Fitting antibody loops to a bacterial DUF1330 protein

A surface that mixes charged and nonpolar side chains poses an awkward chemical problem. A binder gains by covering the nonpolar parts, but in doing so it strips water from nearby charges, which then need new partners. The largely helical site considered here, on a bacterial DUF1330 domain-containing protein, posed that problem to an antibody Fv. All structures and binding effects described below were computed, and none was measured.

Target sequence: MAAYFIVDIEVNDPQMYEEYRKLVGPTLERYGGKFLARGGATETIEGDWRPKRLVMLEFEDADQFKRWYYSPEYSEAREIRFKASSARAILVEGIVEGI

Starting Fv: VH: QVQLVQSGAEVKKPGASVKVSCKASGYTFTGYTMHWVRQAPGQGLEWMGYIFPIDGTTKYHQNFKDRVTMTRDTSISTAYMELSRLRSDDTAVYYCARASRPLGGLHLMEYWGQGTTVTVSS VL: DIVMSQSPSSLSASVGDRVTITCKSSQSLYYSIIKSNKLAWYQQKPGKSPKLLIYWADKRASGVPDRFSGSGSGTDFTLTISSLQPEDFATYYCQQTLKGSTFGQGTKLEIK

Co-folded model of the target and the binder:
């Protein structure tokens, strides 16, 4: 069952964040993560949620997401992201049978 | 709450092996690097290596690479460190320590086990 | 390996004193990508395991009292306790995390 990592990011140091962006792509390729959205324009349809920078990633399943997220390769990049920005993030399971 | 509970004290003879266990609770075991650090009596801390529990990937300090094996059993949330060909100067307290997520990369050790005393004597 | 040297090896101080402990590395610990030094400080009380105090040279770990502060850059680092308390009797270790992990030899703090 696919898993989706959804991140609403506020970038505080754009130059440092760019160094993070250079490193994250190779880690996703290694662990099978795919960008579905990468800071594209957003339009609020309902309510007052206004994402700063929205990223959406797709993984084969939640275990594969965890292999990437906690990997040595991503852990080095993640330190940079945490220094350069703040974020709220969730992991969402894809479609489940019987719902 | 995060807990790391290690196996009990061991007395070994030179040339033997010791295997120390570290049972984790209070967090997702596979989500954090586990380190092993030792401390000889009256001396400082010496990093031995780490294991990534998700896939079993290890890195050992060069001083131990020929004698140390780090493993884990994800079904019981337990990490192991085995040191072979023991010498008297391997007498120490052995600690497991969980890496901090997400604050300091792989080597920042936020939570520590209680330590396991290993005594190597003739 | 990056060698870490602490000084002094031991010291005695009274409750309320300001105490400083220094740590020197054989190579710069500055990591330019995050604009921070990869240096941590730990406290170890007798018979207990170490406790993380400071990371990135100057950032306090969660739950650490604000009397503990870290400073320094490059190869020279300092841990400061601004007003020593009885529970601060311990040995203090610095750690580099730039290339693997190396600890200083420790500084034993005794409270009079």
């Amino acid at each position: 069952m696919a898993a989706y990592f959804i991140v609403d990011i506020e970038v505080n140091d754009p130059q440092m964040y760019e160094e993070y962006r250079k490193l994250v792509g190779p880690t996703l390729e290694r662990y099978g993560g795919k960008f579905l959205a990468r800071g594209g324009a957003t339009e609020t349809i309902e309510g007052d949620w206004r994402p700063k920078r929205l990223v959406m990633l797709e993984f084969e399943d939640a275990d594969q997401f965890k292999r990437w997220y906690y990997s040595p390769e991503y852990s080095e990049a993640r330190e940079i992201r945490f220094k350069a920005s703040s974020a709220r993030a969730i992991l969402v399971e894809g479609i489940v049978e019987g719902i | 709450q995060v807990q790391l509970v290690q196996s009990g004290a061991e007395v070994k003879k030179p040339g033997a092996s010791v295997k120390v266990s570290c049972k984790a609770s209070g967090y997702t075991f596979t989500g954090y690097t586990m380190h092993w650090v030792r401390q000889a009596p009256g001396q400082g801390l010496e990093w031995m290596g780490y294991i990534f529990p998700i896939d079993g990937t290890t890195k050992y300090h060069q001083n131990f690479k020929d004698r140390v094996t780090m493993t884990r059993d994800t079904s019981i949330s337990t990490a192991y460190m085995e040191l072979s060909r023991l010498r008297s100067d391997d007498t120490a307290v052995y600690y497991c320590a969980r890496a901090s997520r997400p604050l300091g990369g792989l080597h920042l050790m936020e939570y520590w086990g209680q330590g396991t005393t290993v005594t190597v004597s003739s | 390996d990056i060698v870490m040297s602490q000084s002094p090896s031991s010291l005695s101080a009274s409750v309320g004193d300001r105490v400083t402990i220094t740590c020197k590395s054989s190579q710069s610990l500055y990591y330019s990508i995050i604009k921070s030094n990869k240096l941590a400080w730990y406290q170890q009380k007798p018979g207990k395991s170490p406790k993380l105090l400071i990371y990135w040279a100057d950032k306090r770990a969660s739950g650490v009292p604000d009397r503990f502060s870290g400073s320094g850059s490059g190869t020279d680092f300092t841990l400061t306790i601004s007003s020593l308390q009885p529970e601060d009797f311990a040995t203090y270790y610095c750690q580099q995390t730039l290339k693997g992990s190396t600890f200083g030899q420790g500084t034993k703090l005794e409270i009079k």

Antibody residues carry the prefix H: for the heavy chain or L: for the light chain, and target residues have no prefix. Numbering runs sequentially along each chain and follows no antibody scheme. Each variant was compared with the baseline, meaning the best design up to that point. The first baseline was the starting Fv, which could not be placed on the target with confidence.

L:Y31M, in CDR-L1, was predicted to weaken binding. It exchanged an aromatic ring and its hydroxyl for a flexible, nonpolar thioether chain. Neither design had a reliable position on the target, so the loss could not be traced to a contact. The tyrosine was kept.

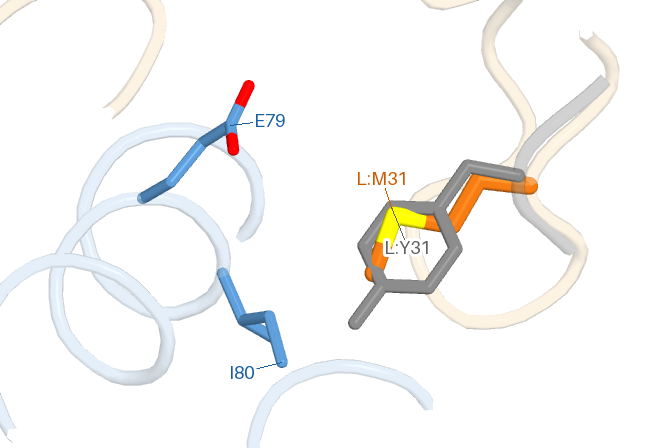
The site of L:Y31M near target E79 and I80, with the old side chain in gray, the new one in orange and target residues in blue. Dashes in these pictures mark polar contacts in a single prediction; some don't hold up in repeat predictions, and the text doesn't count them.

L:K35L, further along the same loop, underperformed in silico. Leucine removed a positive charge and added a branched hydrocarbon, a trade that generally pays only if the new group is buried. The complex remained too uncertain to show where it lay, and the lysine stayed.

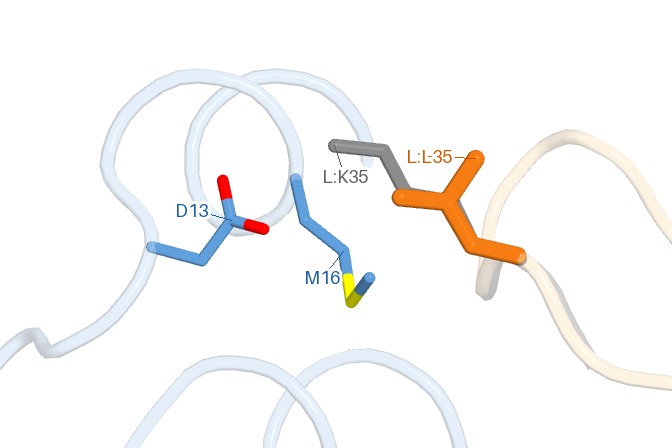
The L:K35L mutation, shown with target D13 and M16.

L:K38T, near the end of CDR-L1, was computed to be unfavorable. Threonine has neither the reach nor the charge of lysine, so a lost attraction to an acidic target residue was one possible cause. Without a dependable model of either complex, that was only an inference.

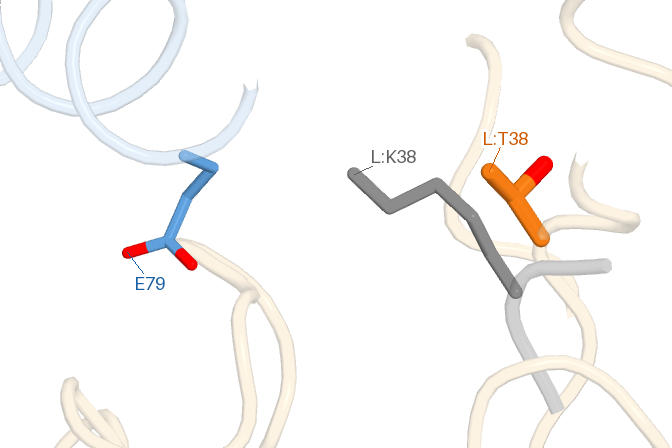
A close view of L:K38T and target E79.

L:I33G was predicted to diminish binding. Glycine took away the whole nonpolar side chain at this CDR-L1 position and gave the backbone more freedom. Either effect might have been costly, but the binding geometry was still unresolved and could not distinguish them.

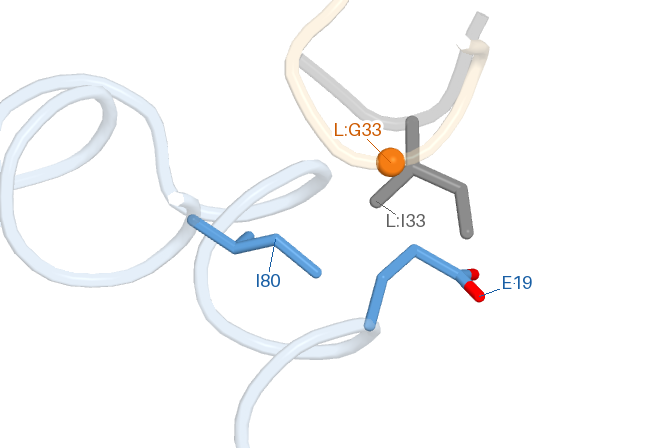
The position of L:I33G relative to target E19 and I80.

H:R101G + L:I33D, which altered CDR-H3 and CDR-L1 together, underperformed in silico. The pair made the antibody more negative by removing an arginine and putting a carboxylate in place of a nonpolar group. No trustworthy contacts were available, and the blame could not be divided between the mutations.

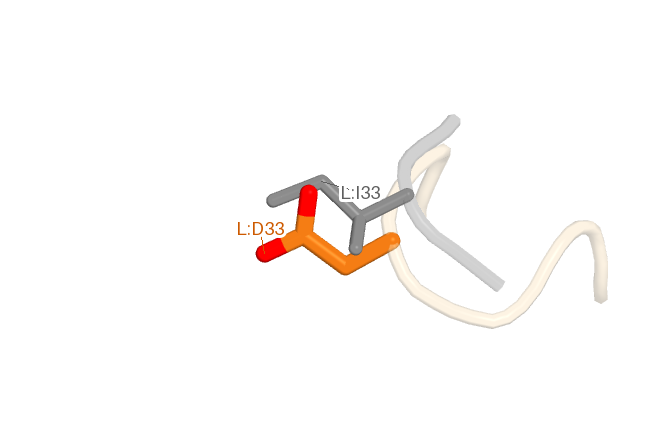
L:I33D with the old binder superimposed on the new pose, where no target residue is near enough to be drawn.

L:I34F + L:S36E was predicted to weaken binding. CDR-L1 received both a bulky aromatic ring and a negative charge, and the antibody again lacked a well-defined placement. Bulk, charge or both could have been responsible. The starting Fv remained the baseline.

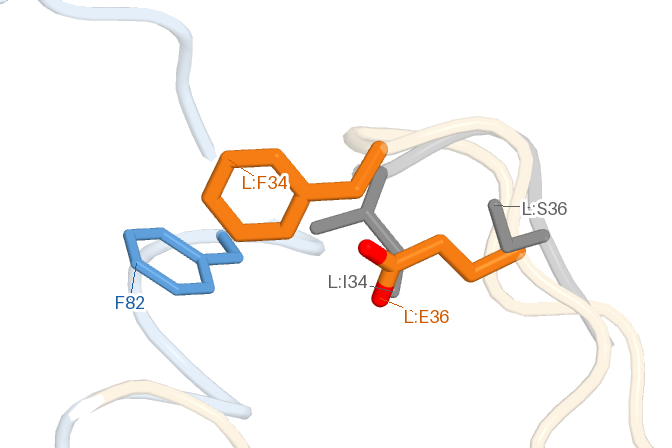
L:I34F + L:S36E and target F82, with the old binder overlaid on the new pose.

H:G105K, in CDR-H3, was computed to be unfavorable. A long, charged side chain needs room and either water or a polar partner, and glycine allows turns that lysine makes less easily. These were plausible costs, though no reliable structure confirmed them.

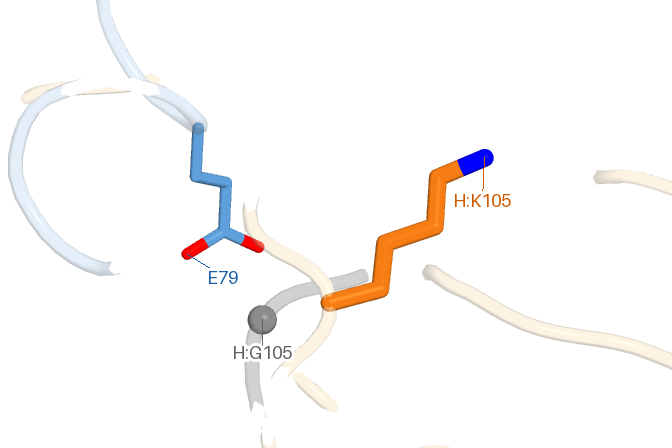
The H:G105K mutation beside target E79.

H:P102G, also in CDR-H3, was predicted to boost binding greatly. The antibody now took up a confident position, in which H:G102 only grazed target E79 and F82. Such light contact was unlikely to account for so large a gain. Proline restricts backbone rotation and has no amide hydrogen, whereas glycine is small and permissive, so the likelier explanation was that the loop could now adopt a shape suited to the helical surface. This variant became the baseline.

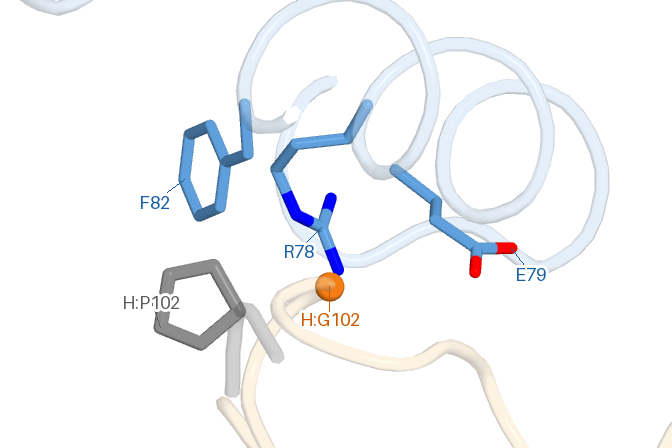
H:P102G, shown with target R78, E79 and F82.

H:G31W, in CDR-H1, underperformed the new baseline in silico. Glycine had just brushed target Y70, while tryptophan lay against both K66 and Y70. The added packing did not explain the result, and it illustrated that more contact need not mean a better design. The glycine was retained.

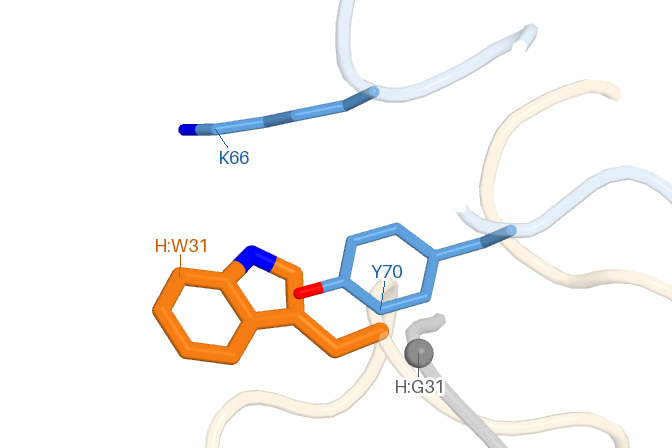
The site of H:G31W next to target K66 and Y70.

With H:F52E, in CDR-H2, the modelled interface deteriorated sharply. Phenylalanine had rested on target S71, P72 and S75, and with glutamate there the antibody could no longer be placed reliably. Aromatic rings stack well against proline, whereas a carboxylate is expensive to remove from water. The mutation probably gave up useful packing while bringing a charge to a patch that could not compensate for it.

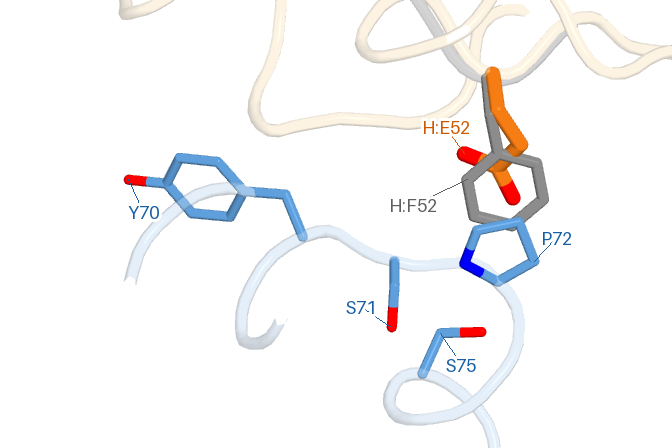
H:F52E superimposed on the earlier design's pose, with target Y70, S71, P72 and S75.

H:G104H, in CDR-H3, was predicted to diminish binding. Histidine made only glancing contact with target E79, as glycine had, but packing shifted elsewhere. H:F52 exchanged S75 for Y70, H:L103 reached F82 and H:L106 reached P72, while H:I54 left Y70 and H:T57 left P72. These mixed changes gave no clear cause, although they suggested that the larger residue disturbed the fit without forming a useful interaction of its own.

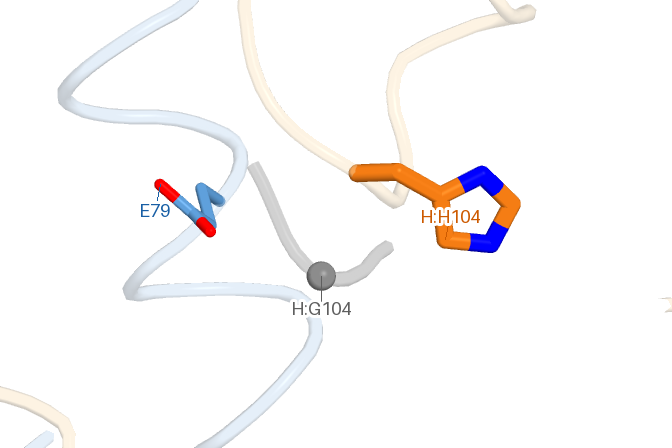
A close view of H:G104H with target E79.

L:I34L + L:S36V was predicted to strengthen binding. Isoleucine had lain against target M16, I80 and K83. Leucine kept I80 and K83, traded M16 for E79, and added a backbone hydrogen bond to K83. At L:36, the serine's hydrogen bond to K83 gave way to packing by valine. Lysine and glutamate carry their charges on hydrocarbon stems, which may explain why aliphatic residues suited this charged patch.

The heavy chain adjusted too. H:G104 gained a backbone hydrogen bond to E79, H:L103 met F82 and H:F52 moved from S75 to Y70, while H:I54 lost Y70 and H:T57 lost P72. Those packing shifts had also accompanied H:G104H, so they were unlikely to explain the gain by themselves. Neither mutation was tested alone, and both were carried into the baseline.

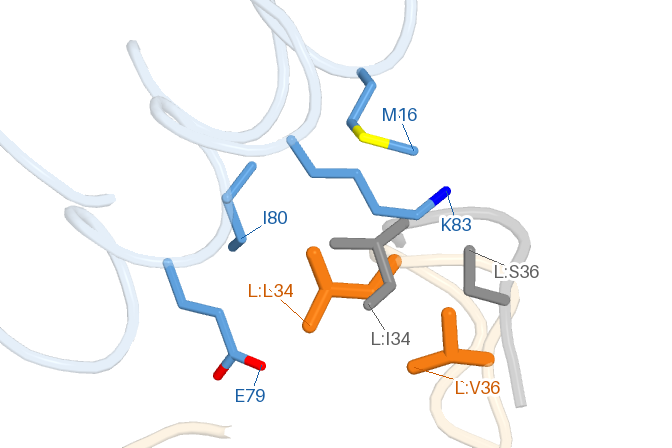
L:I34L + L:S36V among target M16, E79, I80 and K83.

H:G104S + L:I33T was computed to be strongly unfavorable. Serine at H:104 lost the backbone hydrogen bond to target E79 and scarcely contacted it, while threonine at L:33 still met E19 and I80, as isoleucine had. Elsewhere, H:R101 lost its backbone hydrogen bond to R78, and L:Y31 lost both its hydrogen bond and its packing with E76. A side chain at H:104 may have distorted CDR-H3, or the smaller, more polar threonine may have seated CDR-L1 less well. The paired change left both readings open, and neither mutation was kept.

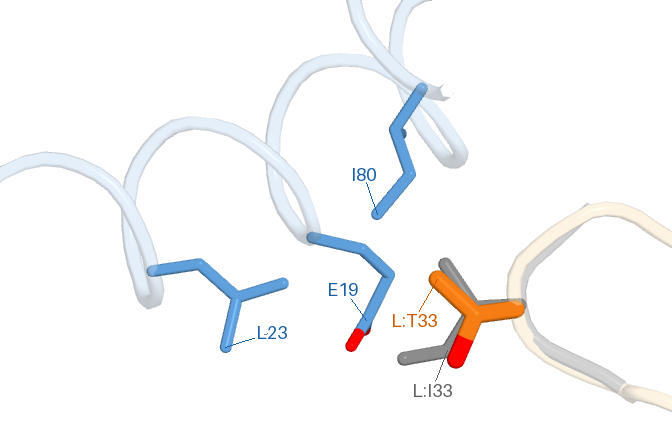
The L:I33T mutation, shown with target E19, L23 and I80.

H:R101Y underperformed by a wide margin in silico. Arginine had packed against target Y70 and made a backbone hydrogen bond to R78. Tyrosine contacted Y69, Y70 and F82 and hydrogen-bonded to Y69, but the bond to R78 was gone. In the light chain, L:Y31 lost its packing with E76 and L:L34 its backbone hydrogen bond to K83. The ring seemed to have found local partners at the expense of the wider fit.

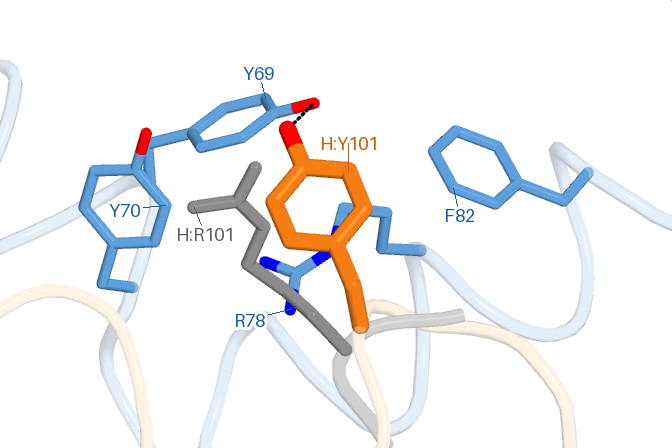
H:R101Y among target Y69, Y70, R78 and F82.

L:I33F was predicted to weaken binding severely. Isoleucine had sat against target E19 and I80, and with phenylalanine the complex no longer had a dependable arrangement. Both residues are hydrophobic, so size or shape was the likely difficulty. Taken with the earlier glycine result, this suggested that the position preferred a medium-sized aliphatic group. The paired variants containing aspartate and threonine were consistent with that view.

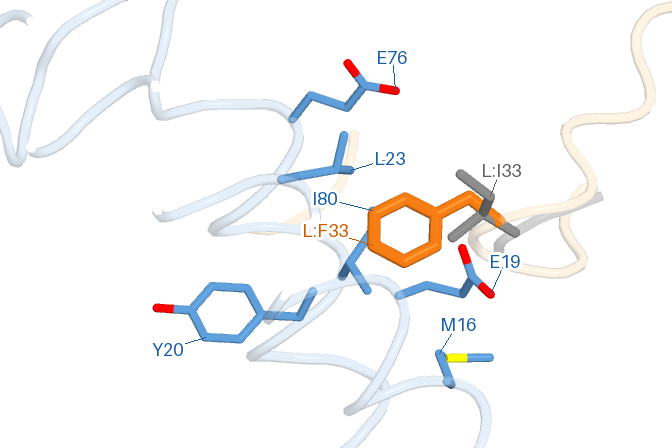
L:I33F overlaid on the earlier design's pose, with target M16, E19, Y20, L23, E76 and I80.

With H:T33V, in CDR-H1, the modelled interface improved. Threonine had made no consistent contact with the target, whereas valine packed against P72, and H:I54 regained its contact with Y70. Valine has nearly the shape of threonine, with a methyl in place of the hydroxyl. It probably extended the nonpolar surface around the proline without needing much more room. The mutation was kept.

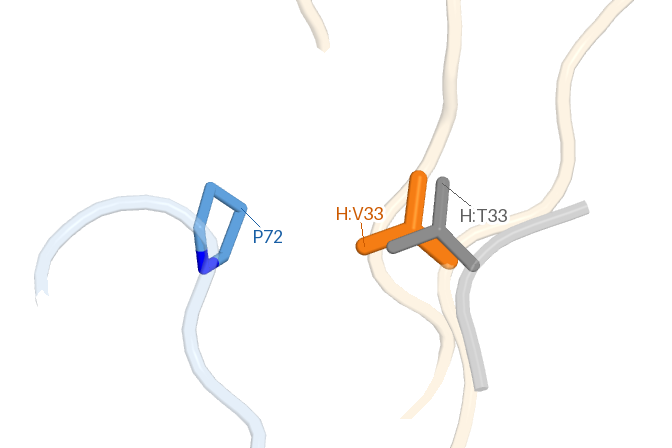
The H:T33V mutation beside target P72.

The best design of the series was therefore H:T33V + H:P102G + L:I34L + L:S36V. It far outperformed the starting Fv in silico, although its interface was predicted with only moderate confidence.

Final Fv: VH: QVQLVQSGAEVKKPGASVKVSCKASGYTFTGYVMHWVRQAPGQGLEWMGYIFPIDGTTKYHQNFKDRVTMTRDTSISTAYMELSRLRSDDTAVYYCARASRGLGGLHLMEYWGQGTTVTVSS VL: DIVMSQSPSSLSASVGDRVTITCKSSQSLYYSILKVNKLAWYQQKPGKSPKLLIYWADKRASGVPDRFSGSGSGTDFTLTISSLQPEDFATYYCQQTLKGSTFGQGTKLEIK

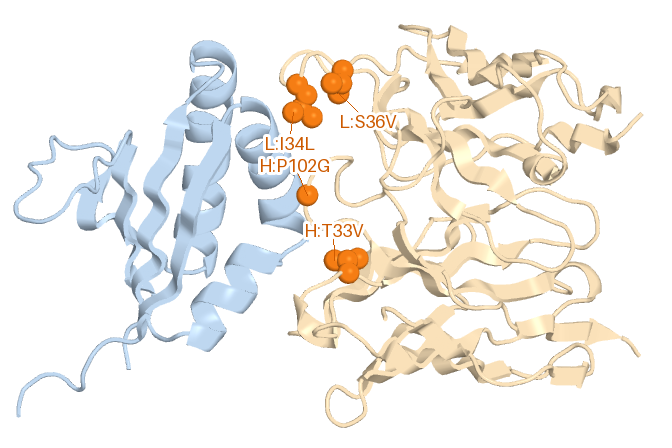
The whole final complex, with the target in pale blue, the antibody in pale orange and the side chains that differ from the start as orange spheres.

For this target, the predictions favored a nonpolar surround for P72, supplied by H:V33, H:Y50, H:F52 and H:L106. H:F52 and H:I54 extended that packing to R67 and Y70. An aromatic ring at H:52 and a small aliphatic group at H:33 were the preferred choices among those tried.

In CDR-H3 they favored glycine at H:102, apparently for loop shape, and at H:104 and H:105, whose backbones hydrogen-bonded to target E79. That glutamate also received a salt bridge from L:K38 and a hydrogen bond from L:W56, so its charge was well provided for. In hindsight, these contacts offered a possible reason for the predicted losses with L:K38T and H:G105K. Nearby, H:R101 lay against Y70 and R78 and kept its backbone hydrogen bond to R78, while H:L103 covered F82.

In CDR-L1 the predictions favored tyrosine at L:31, which packed against and hydrogen-bonded to target E76, followed by moderately sized aliphatic residues: L:I33 against E19 and I80, L:L34 against E79, I80 and K83, and L:V36 against K83. They argued against a negative charge at H:52, proline at H:102, larger residues at the CDR-H3 glycines and removal of the CDR-L1 lysines. They also disfavored the aromatic residues tried at H:31, H:101 and L:33, even where the new ring touched more of the target.